Designing a minibinder against an archaeal dinitrogenase iron-molybdenum cofactor protein

The target is a dinitrogenase iron-molybdenum cofactor protein from Archaea: MKLCFPTEGNAGFVELIGEHFGRTPTYTIYDLESHDVKVIDNSSEHMGGIGYPPELMKKEGVDILICRGLGRRALNMFIEYGIEVYIGATGSVEDAISDYKNMKLKKATFSDSCSEHKFGDHSKGSCHH

The starting binder is: MTEEERRLEEEIRRTVKELIRLREELYAAGEPESASPRYRYLMKRKEELHVRLQAAREARKAQ

Computed backbone of the complex, before any changes:
């Protein structure tokens, strides 16, 4: 099982979780079984400016995306590709793994309303669809 | 893993813990992280430490 995190650099397991899924400099993939860590650069030339596409994430074998928050359109794309999304991660990659294992993160579900998505409360933006 | 690698990893972990704490402080104050000079400094320091760690790892492989 592989977890993916938007991250603020290349430090792997100890790296800081990114504020915004689409505008993070890197993505970090962690294999729960092998404990292997892979860091992928989010250059605008490679990702198209909207973050790590679910097609490419699925090709890397990612099963779960763990982040602070995710917009509704992006969430729907990940769900459609069979990638589960968990929100509320606010610390490091190692903190987020612990929170996932201890069921402290909310599994994001398809919703037509804004009431379930508060972007980890660090974004004061309003919820619009 | 060498002693230098362990020391650099520990420095990165401490820097990230400070970034996490600063995030919480800025959130409570209603301030954006991007506008904080200390946040930008710590982010830059973290990247510099990682570059040094990677160089130390490569030097170990060359032994």
């Amino acid at each position: 099982m592989k977890l993916c995190f938007p991250t603020e650099g290349n430090a792997g397991f100890v790296e800081l979780i990114g504020e915004h899924f689409g505008r993070t400099p890197t993505y970090t993939i962690y294999d729960l079984e092998s404990h292997d860590v892979k860091v992928i650069d989010n250059s605008s030339e490679h990702m198209g400016g909207i973050g790590y596409p679910p097609e490419l994430m699925k090709k890397e074998g990612v099963d779960i995306l763990i982040c602070r928050g995710l917009g509704r359109r992006a969430l729907n794309m990940f769900i459609e590709y069979g990638i589960e999304v968990y929100i509320g991660a606010t610390g490091s990659v190692e903190d987020a793994i612990s929170d996932y294992k201890n069921m402290k993160l909310k599994k994001a579900t398809f919703s037509d309303s804004c009431s379930e998505h508060k972007f980890g409360d660090h974004s004061k933006g309003s919820c619009h669809h | 893993m060498t002693e230098e690698e362990r020391r650099l990893e520990e420095e990165i972990r401490r820097t990230v813990k400070e970034l996490i704490r600063l995030r919480e402080e800025l959130y409570a104050a209603g301030e954006p992280e991007s506008a904080s000079p200390r946040y930008r400094y710590l982010m830059k320091r973290k990247e510099e430490l990682h570059v040094r760690l990677q160089a130390a790892r490569e030097a170990r492989k060359a032994q």

All structures and outcomes here are computed rather than measured, so real binding may differ.

The first mutant changes binder arginine 23 to methionine in the starting design, which is the template until something beats it. This helix 1 arginine forms salt bridges with target Glu8 and Glu19, lies against Leu16 and Glu19, and hydrogen bonds to the Ile17 backbone. Computed binding goes down sharply. No reliable bound arrangement emerges, probably because methionine offers length without the charge or hydrogen bond donors.

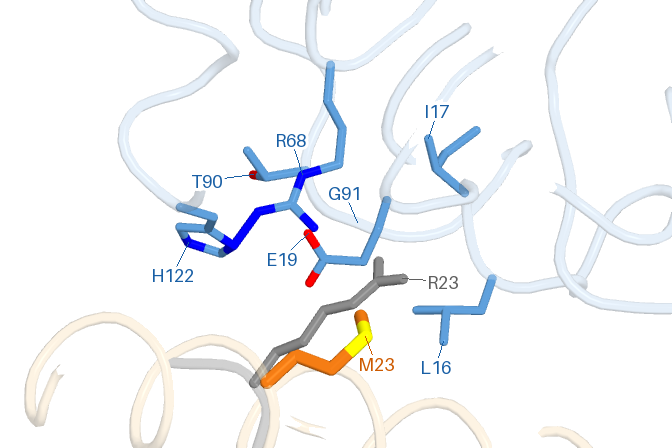
Arginine 23 (gray, as for all old side chains) to methionine (orange, new), overlaid on the template pose near target Leu16, Ile17 and Glu19 (blue). Only one of the repeated predictions is pictured each time, with dashes for its possible hydrogen bonds; the description keeps to bonds found in a majority of the models.

The next mutant combines isoleucine 12 to tyrosine with arginine 13 to valine in helix 1. Ile12 grazes target Ala11 and Val14, while Arg13 pairs with target Glu94. Predicted affinity is much lower, and the binder's placement becomes uncertain. Either the added bulk or the lost salt bridge could be responsible.

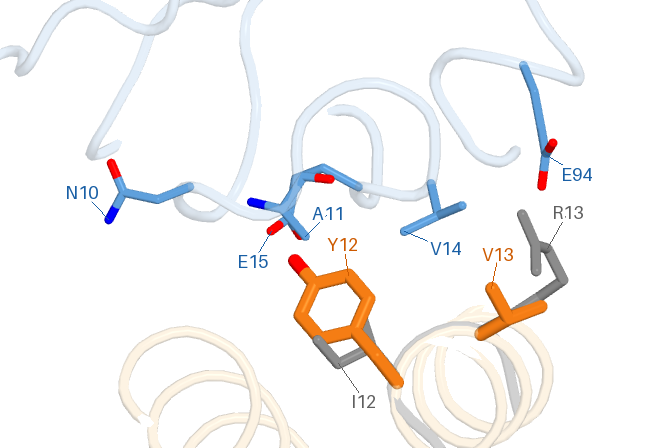
Isoleucine 12 to tyrosine and arginine 13 to valine, overlaid near target Ala11, Val14 and Glu94.

Changing arginine 23 to histidine puts a ring at the position that bridges target Glu8 and Glu19. The edit is predicted to be very harmful, with no convincing complex. Histidine is shorter and mostly neutral, so it presumably cannot hold those carboxylates.

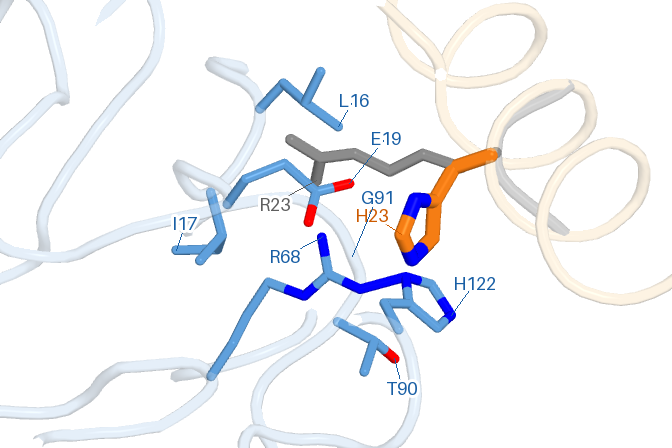
Arginine 23 to histidine, overlaid near target Leu16, Ile17 and Glu19.

Arginine 23 to histidine now comes with tyrosine 27 to asparagine, at a helix 1 position with no consistent target contact. Computed binding goes down. The binder sits differently, and neither new residue keeps hold of the target. The contacts do not explain why the drop is smaller than with histidine alone.

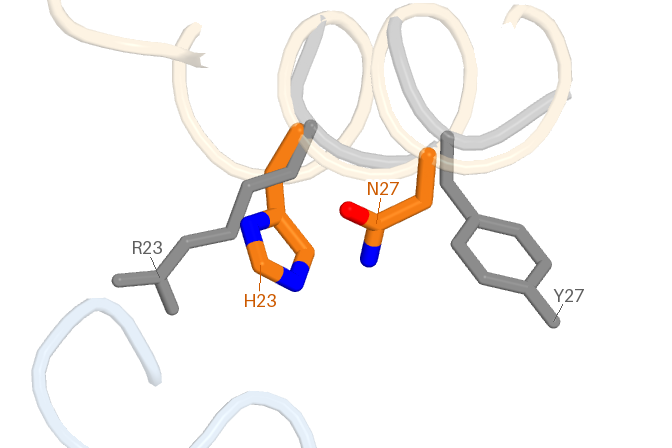
Arginine 23 to histidine and tyrosine 27 to asparagine, with the template overlaid on the new pose.

Another pair is arginine 13 to leucine and leucine 19 to isoleucine, replacing helix 1 residues that meet target Glu94 and Leu16, respectively. This mutant has lower predicted affinity. In an altered pose, Leu13 rests on target Val14 and Ile19 has no lasting partner. The new nonpolar contact apparently does not make up for those lost.

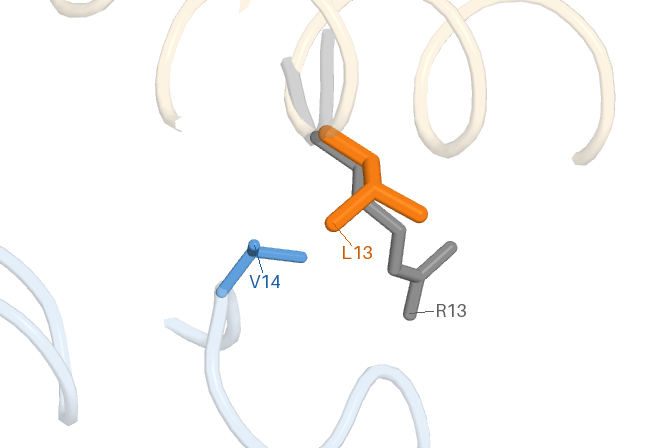
Arginine 13 to leucine beside target Val14, in the new pose.

Arginine 23 to alanine trims the partner of target Glu8 and Glu19 to a methyl group. Computed binding falls steeply, and the binder finds no dependable position. A methyl group is unlikely to reach the acidic patch and cannot hydrogen bond to it.

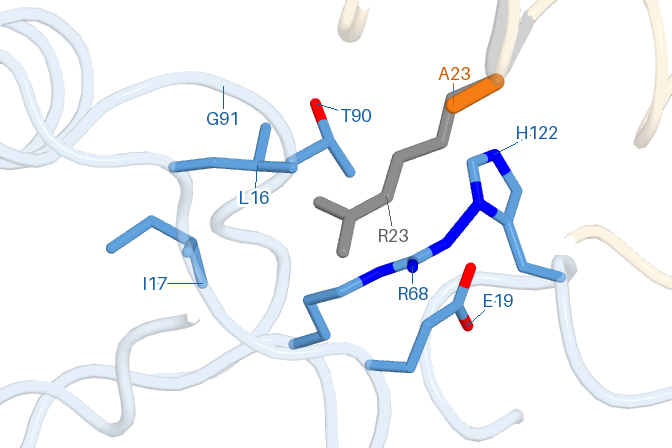
Arginine 23 to alanine, overlaid near target Leu16, Ile17 and Glu19.

Next come isoleucine 12 to tryptophan and arginine 13 to asparagine, at the light contact with target Ala11 and Val14 and the salt bridge to Glu94. Together they are predicted to be harmful. The binder shifts, with Trp12 against target Val14, and Asn13 touching target Phe13 and hydrogen bonding to the Ala11 and Phe13 backbones. These contacts seem to be worth less than the original arrangement.

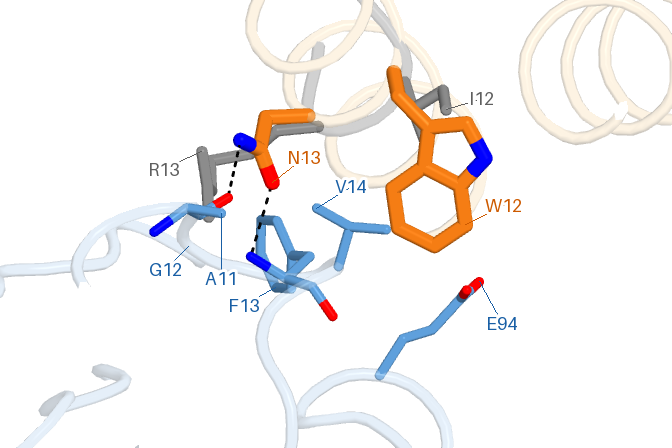
Isoleucine 12 to tryptophan and arginine 13 to asparagine in the new pose, near target Ala11, Phe13, Val14 and Glu94.

Isoleucine 20 to valine shortens a helix 1 residue nestled against target Leu16, Gly91 and Ser92. Predicted affinity is lower. Of these, valine reaches only Gly91, suggesting that isoleucine's extra carbon fills useful space.

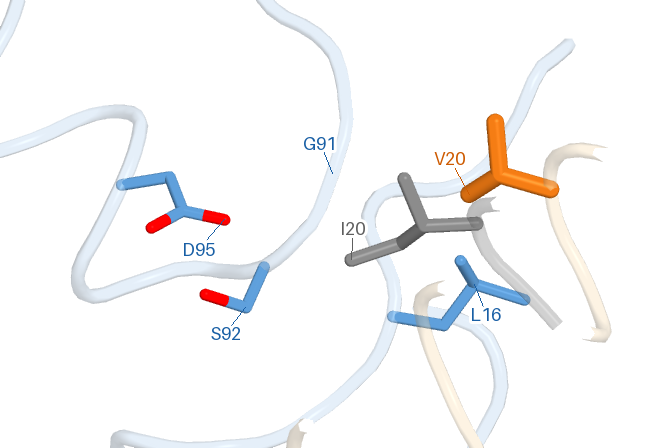
Isoleucine 20 to valine beside target Leu16, Gly91 and Ser92.

In helix 2, methionine 43 to glutamate changes a side chain that leans on target Glu8. Computed binding goes down a long way, leaving no trustworthy pose. Repulsion between the neighboring carboxylates is a likely cause.

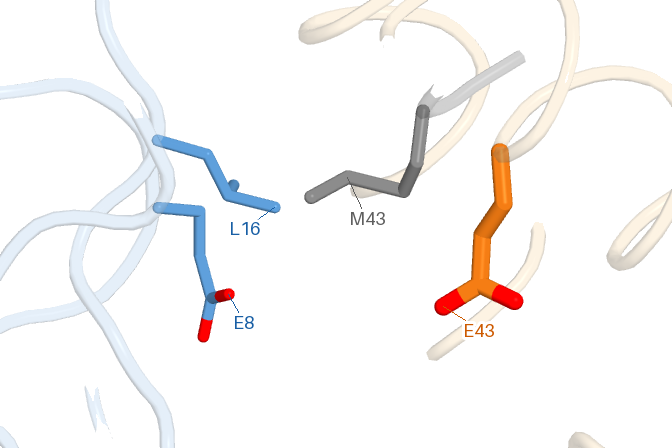
Methionine 43 to glutamate near target Glu8 and Leu16.

Also in helix 2, tyrosine 39 to methionine replaces a ring that only brushes target Leu16. The edit is predicted to be harmful, and the docking becomes uncertain. A flexible chain may support this spot less well than a rigid ring.

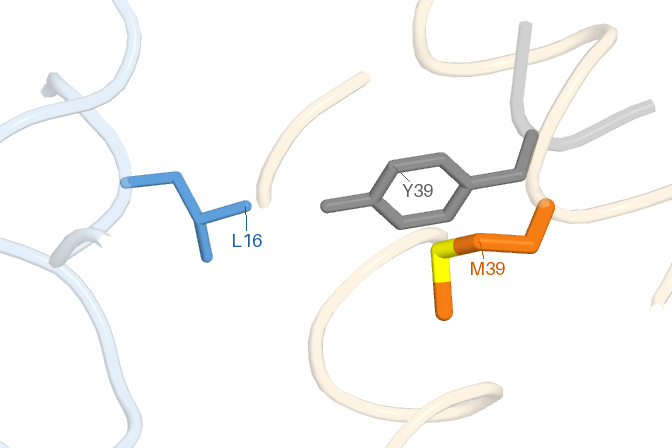
Tyrosine 39 to methionine beside target Leu16.

Binder valine 16 to phenylalanine is tried with arginine 23 to aspartate. Both original helix 1 residues touch target Leu16, and the arginine also engages Glu8 and Glu19. Predicted affinity is far lower, with no well-defined complex. Aspartate probably repels the target glutamates, while the phenylalanine's effect cannot be separated out.

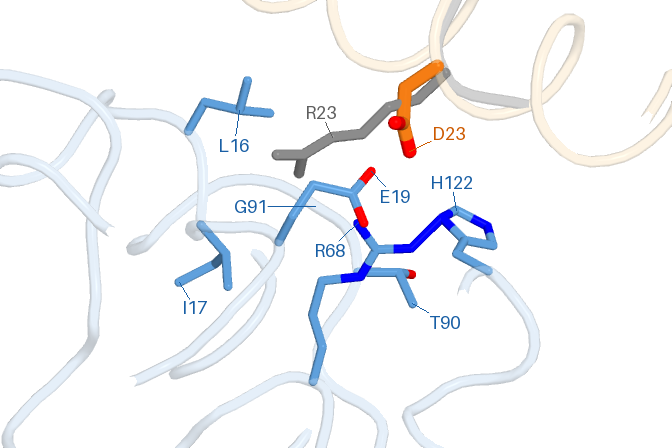
Arginine 23 to aspartate, overlaid near target Leu16, Ile17 and Glu19.

Leucine 19 to asparagine with arginine 23 to glutamate likewise alters contacts with target Leu16 and the acidic patch. The result is a large fall in computed binding. The binder cannot be placed reliably, which could reflect charge reversal, lost hydrophobic packing or both.

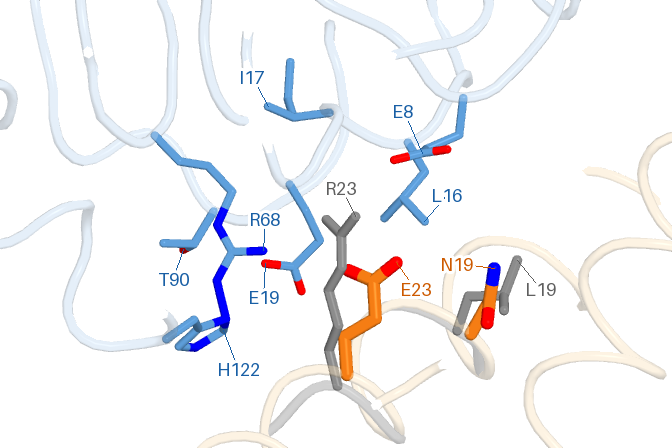
Leucine 19 to asparagine and arginine 23 to glutamate, overlaid near target Glu8, Leu16 and Glu19.

Isoleucine 12 to tryptophan and tyrosine 39 to valine change residues that skim the target, the former at Ala11 and Val14, the latter at Leu16. The combination is predicted to be strongly harmful and gives no settled pose. Trp12 may crowd its neighbors or Val39 may fall short of target Leu16, but neither edit is tested alone.

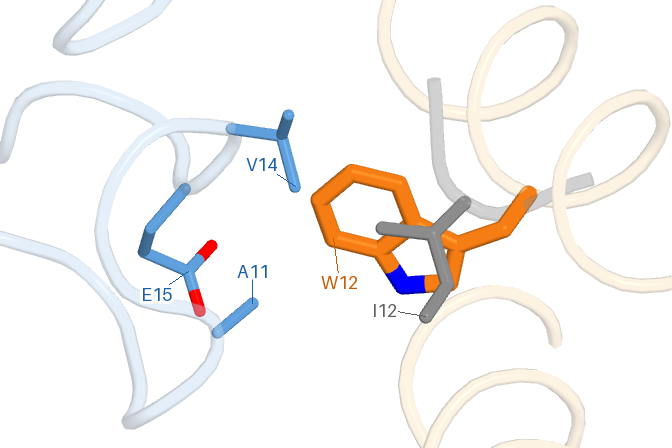
Isoleucine 12 to tryptophan near target Ala11, Val14 and Glu15.

Leucine 19 to isoleucine, now by itself, moves the branch point of a side chain resting on target Leu16. Computed binding goes down, and the bound position is unclear. Since size and hydrophobicity hardly change, shape probably matters here.

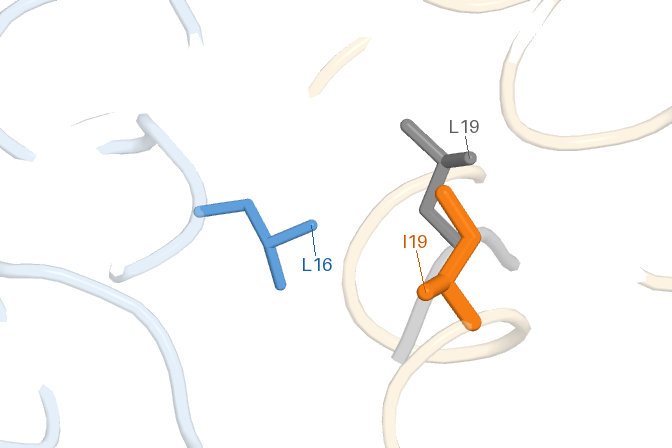
Leucine 19 to isoleucine beside target Leu16.

Tyrosine 39 to tryptophan enlarges the ring that just reaches target Leu16. Predicted affinity is much higher, and this mutant becomes the template. Trp39 now packs against that leucine, although binder Met43 loses its contact with target Glu8. The broad, rigid indole plausibly covers the leucine in a way that tyrosine, methionine and valine cannot.

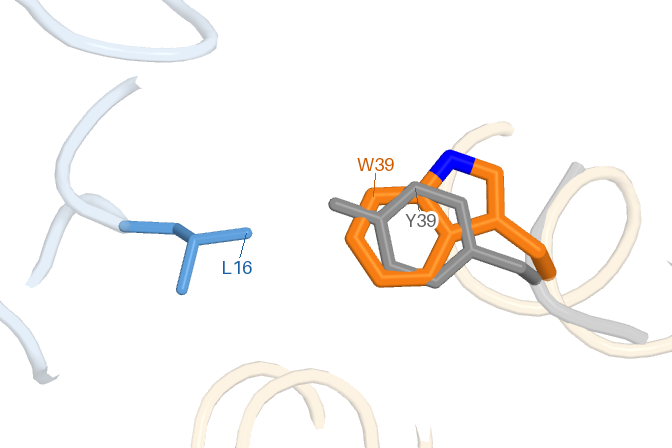
Tyrosine 39 to tryptophan beside target Leu16.

On the Trp39 template, arginine 23 to glutamine puts an amide in place of the group pairing with target Glu8 and Glu19. Computed binding drops heavily, with no credible docking. Hydrogen bonding ability seems insufficient without arginine's charge and reach, even with Trp39 present.

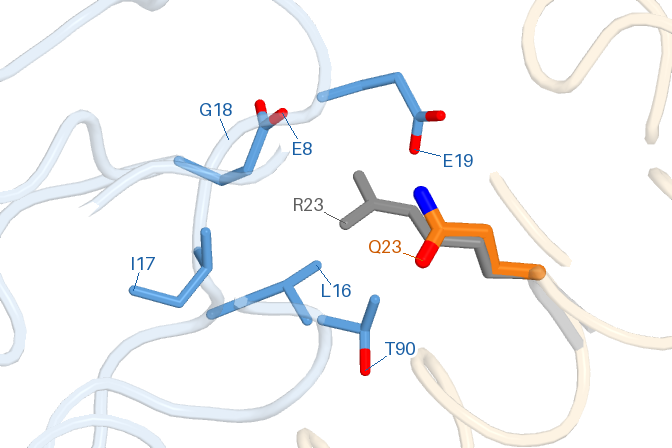
Arginine 23 to glutamine, overlaid near target Glu8, Ile17 and Glu19.

Leucine 19 to aspartate introduces a charge where the binder meets target Leu16. This is predicted to be very harmful. No clear binding mode remains, likely because burying a carboxylate against a nonpolar side chain is costly.

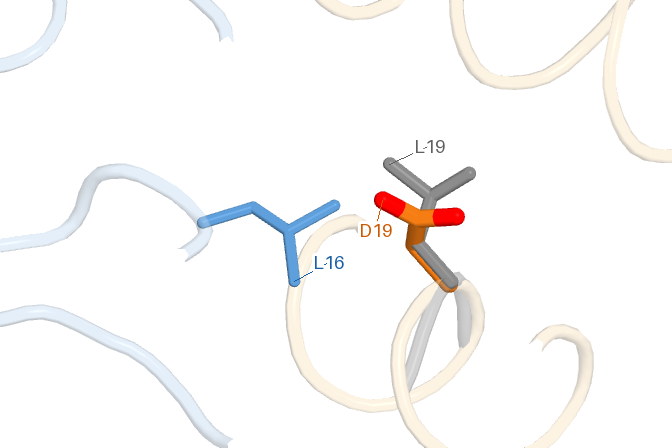
Leucine 19 to aspartate, overlaid near target Leu16.

Glutamate 9 to asparagine in helix 1 is paired with histidine 50 to tryptophan in helix 2. In the template, Glu9 lies against target Val14 and His50 against target Asn10. Computed binding goes up, and both edits are kept. Asn9 only grazes target Val14, while Trp50 covers target Asn10 and Ala11 and hydrogen bonds to the Asn10 backbone, as His50 does in the starting design. The larger ring is a plausible source of the gain, but the edits are not tested separately.

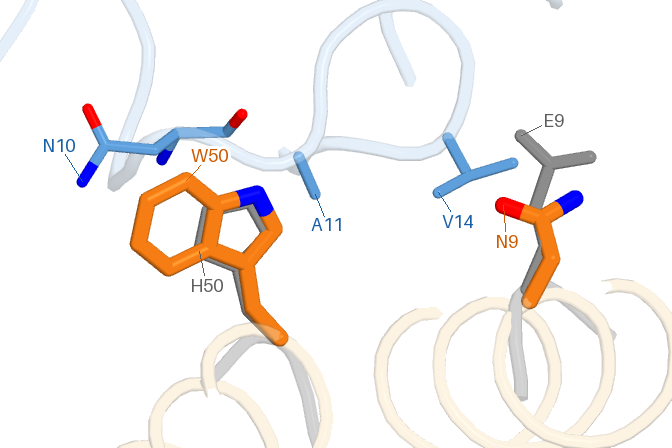
Glutamate 9 to asparagine and histidine 50 to tryptophan near target Asn10, Ala11 and Val14.

The best design overall carries Asn9, Trp39 and Trp50, with a confidently modelled interface and much higher predicted affinity than the start. Its sequence is: MTEEERRLNEEIRRTVKELIRLREELYAAGEPESASPRWRYLMKRKEELWVRLQAAREARKAQ

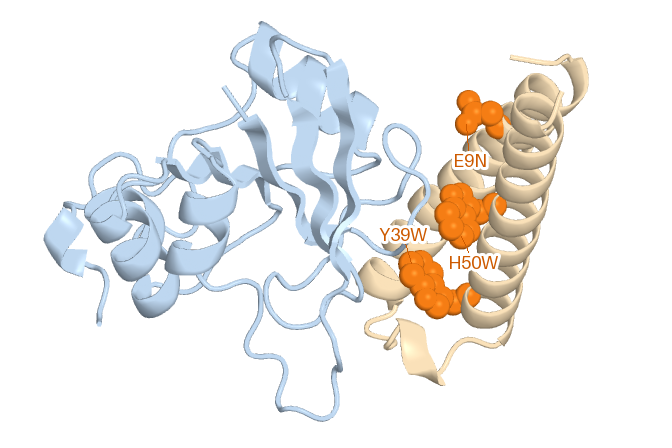
The final complex, with the target pale blue, the binder pale orange and the changed side chains as orange spheres.

The predictions favor a binder that answers the target's acidic patch, Glu8 and Glu19, with a long, positive side chain. Arg23 does this while also bonding to the target Ile17 backbone, and every mutant lacking it fares worse. They also favor a close hydrophobic fit around target Leu16, built from binder Val16, Leu19, Ile20 and a large aromatic at position 39, where tryptophan gives the clearest gain.

Around that center, the favored design has Ile12 and Arg13 against target Val14, Arg13 paired with target Glu94, and Trp50 over target Asn10 and Ala11, though these positions are only edited in combinations. Binder Lys46, never edited, pairs with target Glu15 and bonds to the Glu8 backbone. The predictions argue against neutral or acidic replacements at binder position 23, an acid at 43, polar or differently branched residues at 19, and smaller side chains at 20 or 39.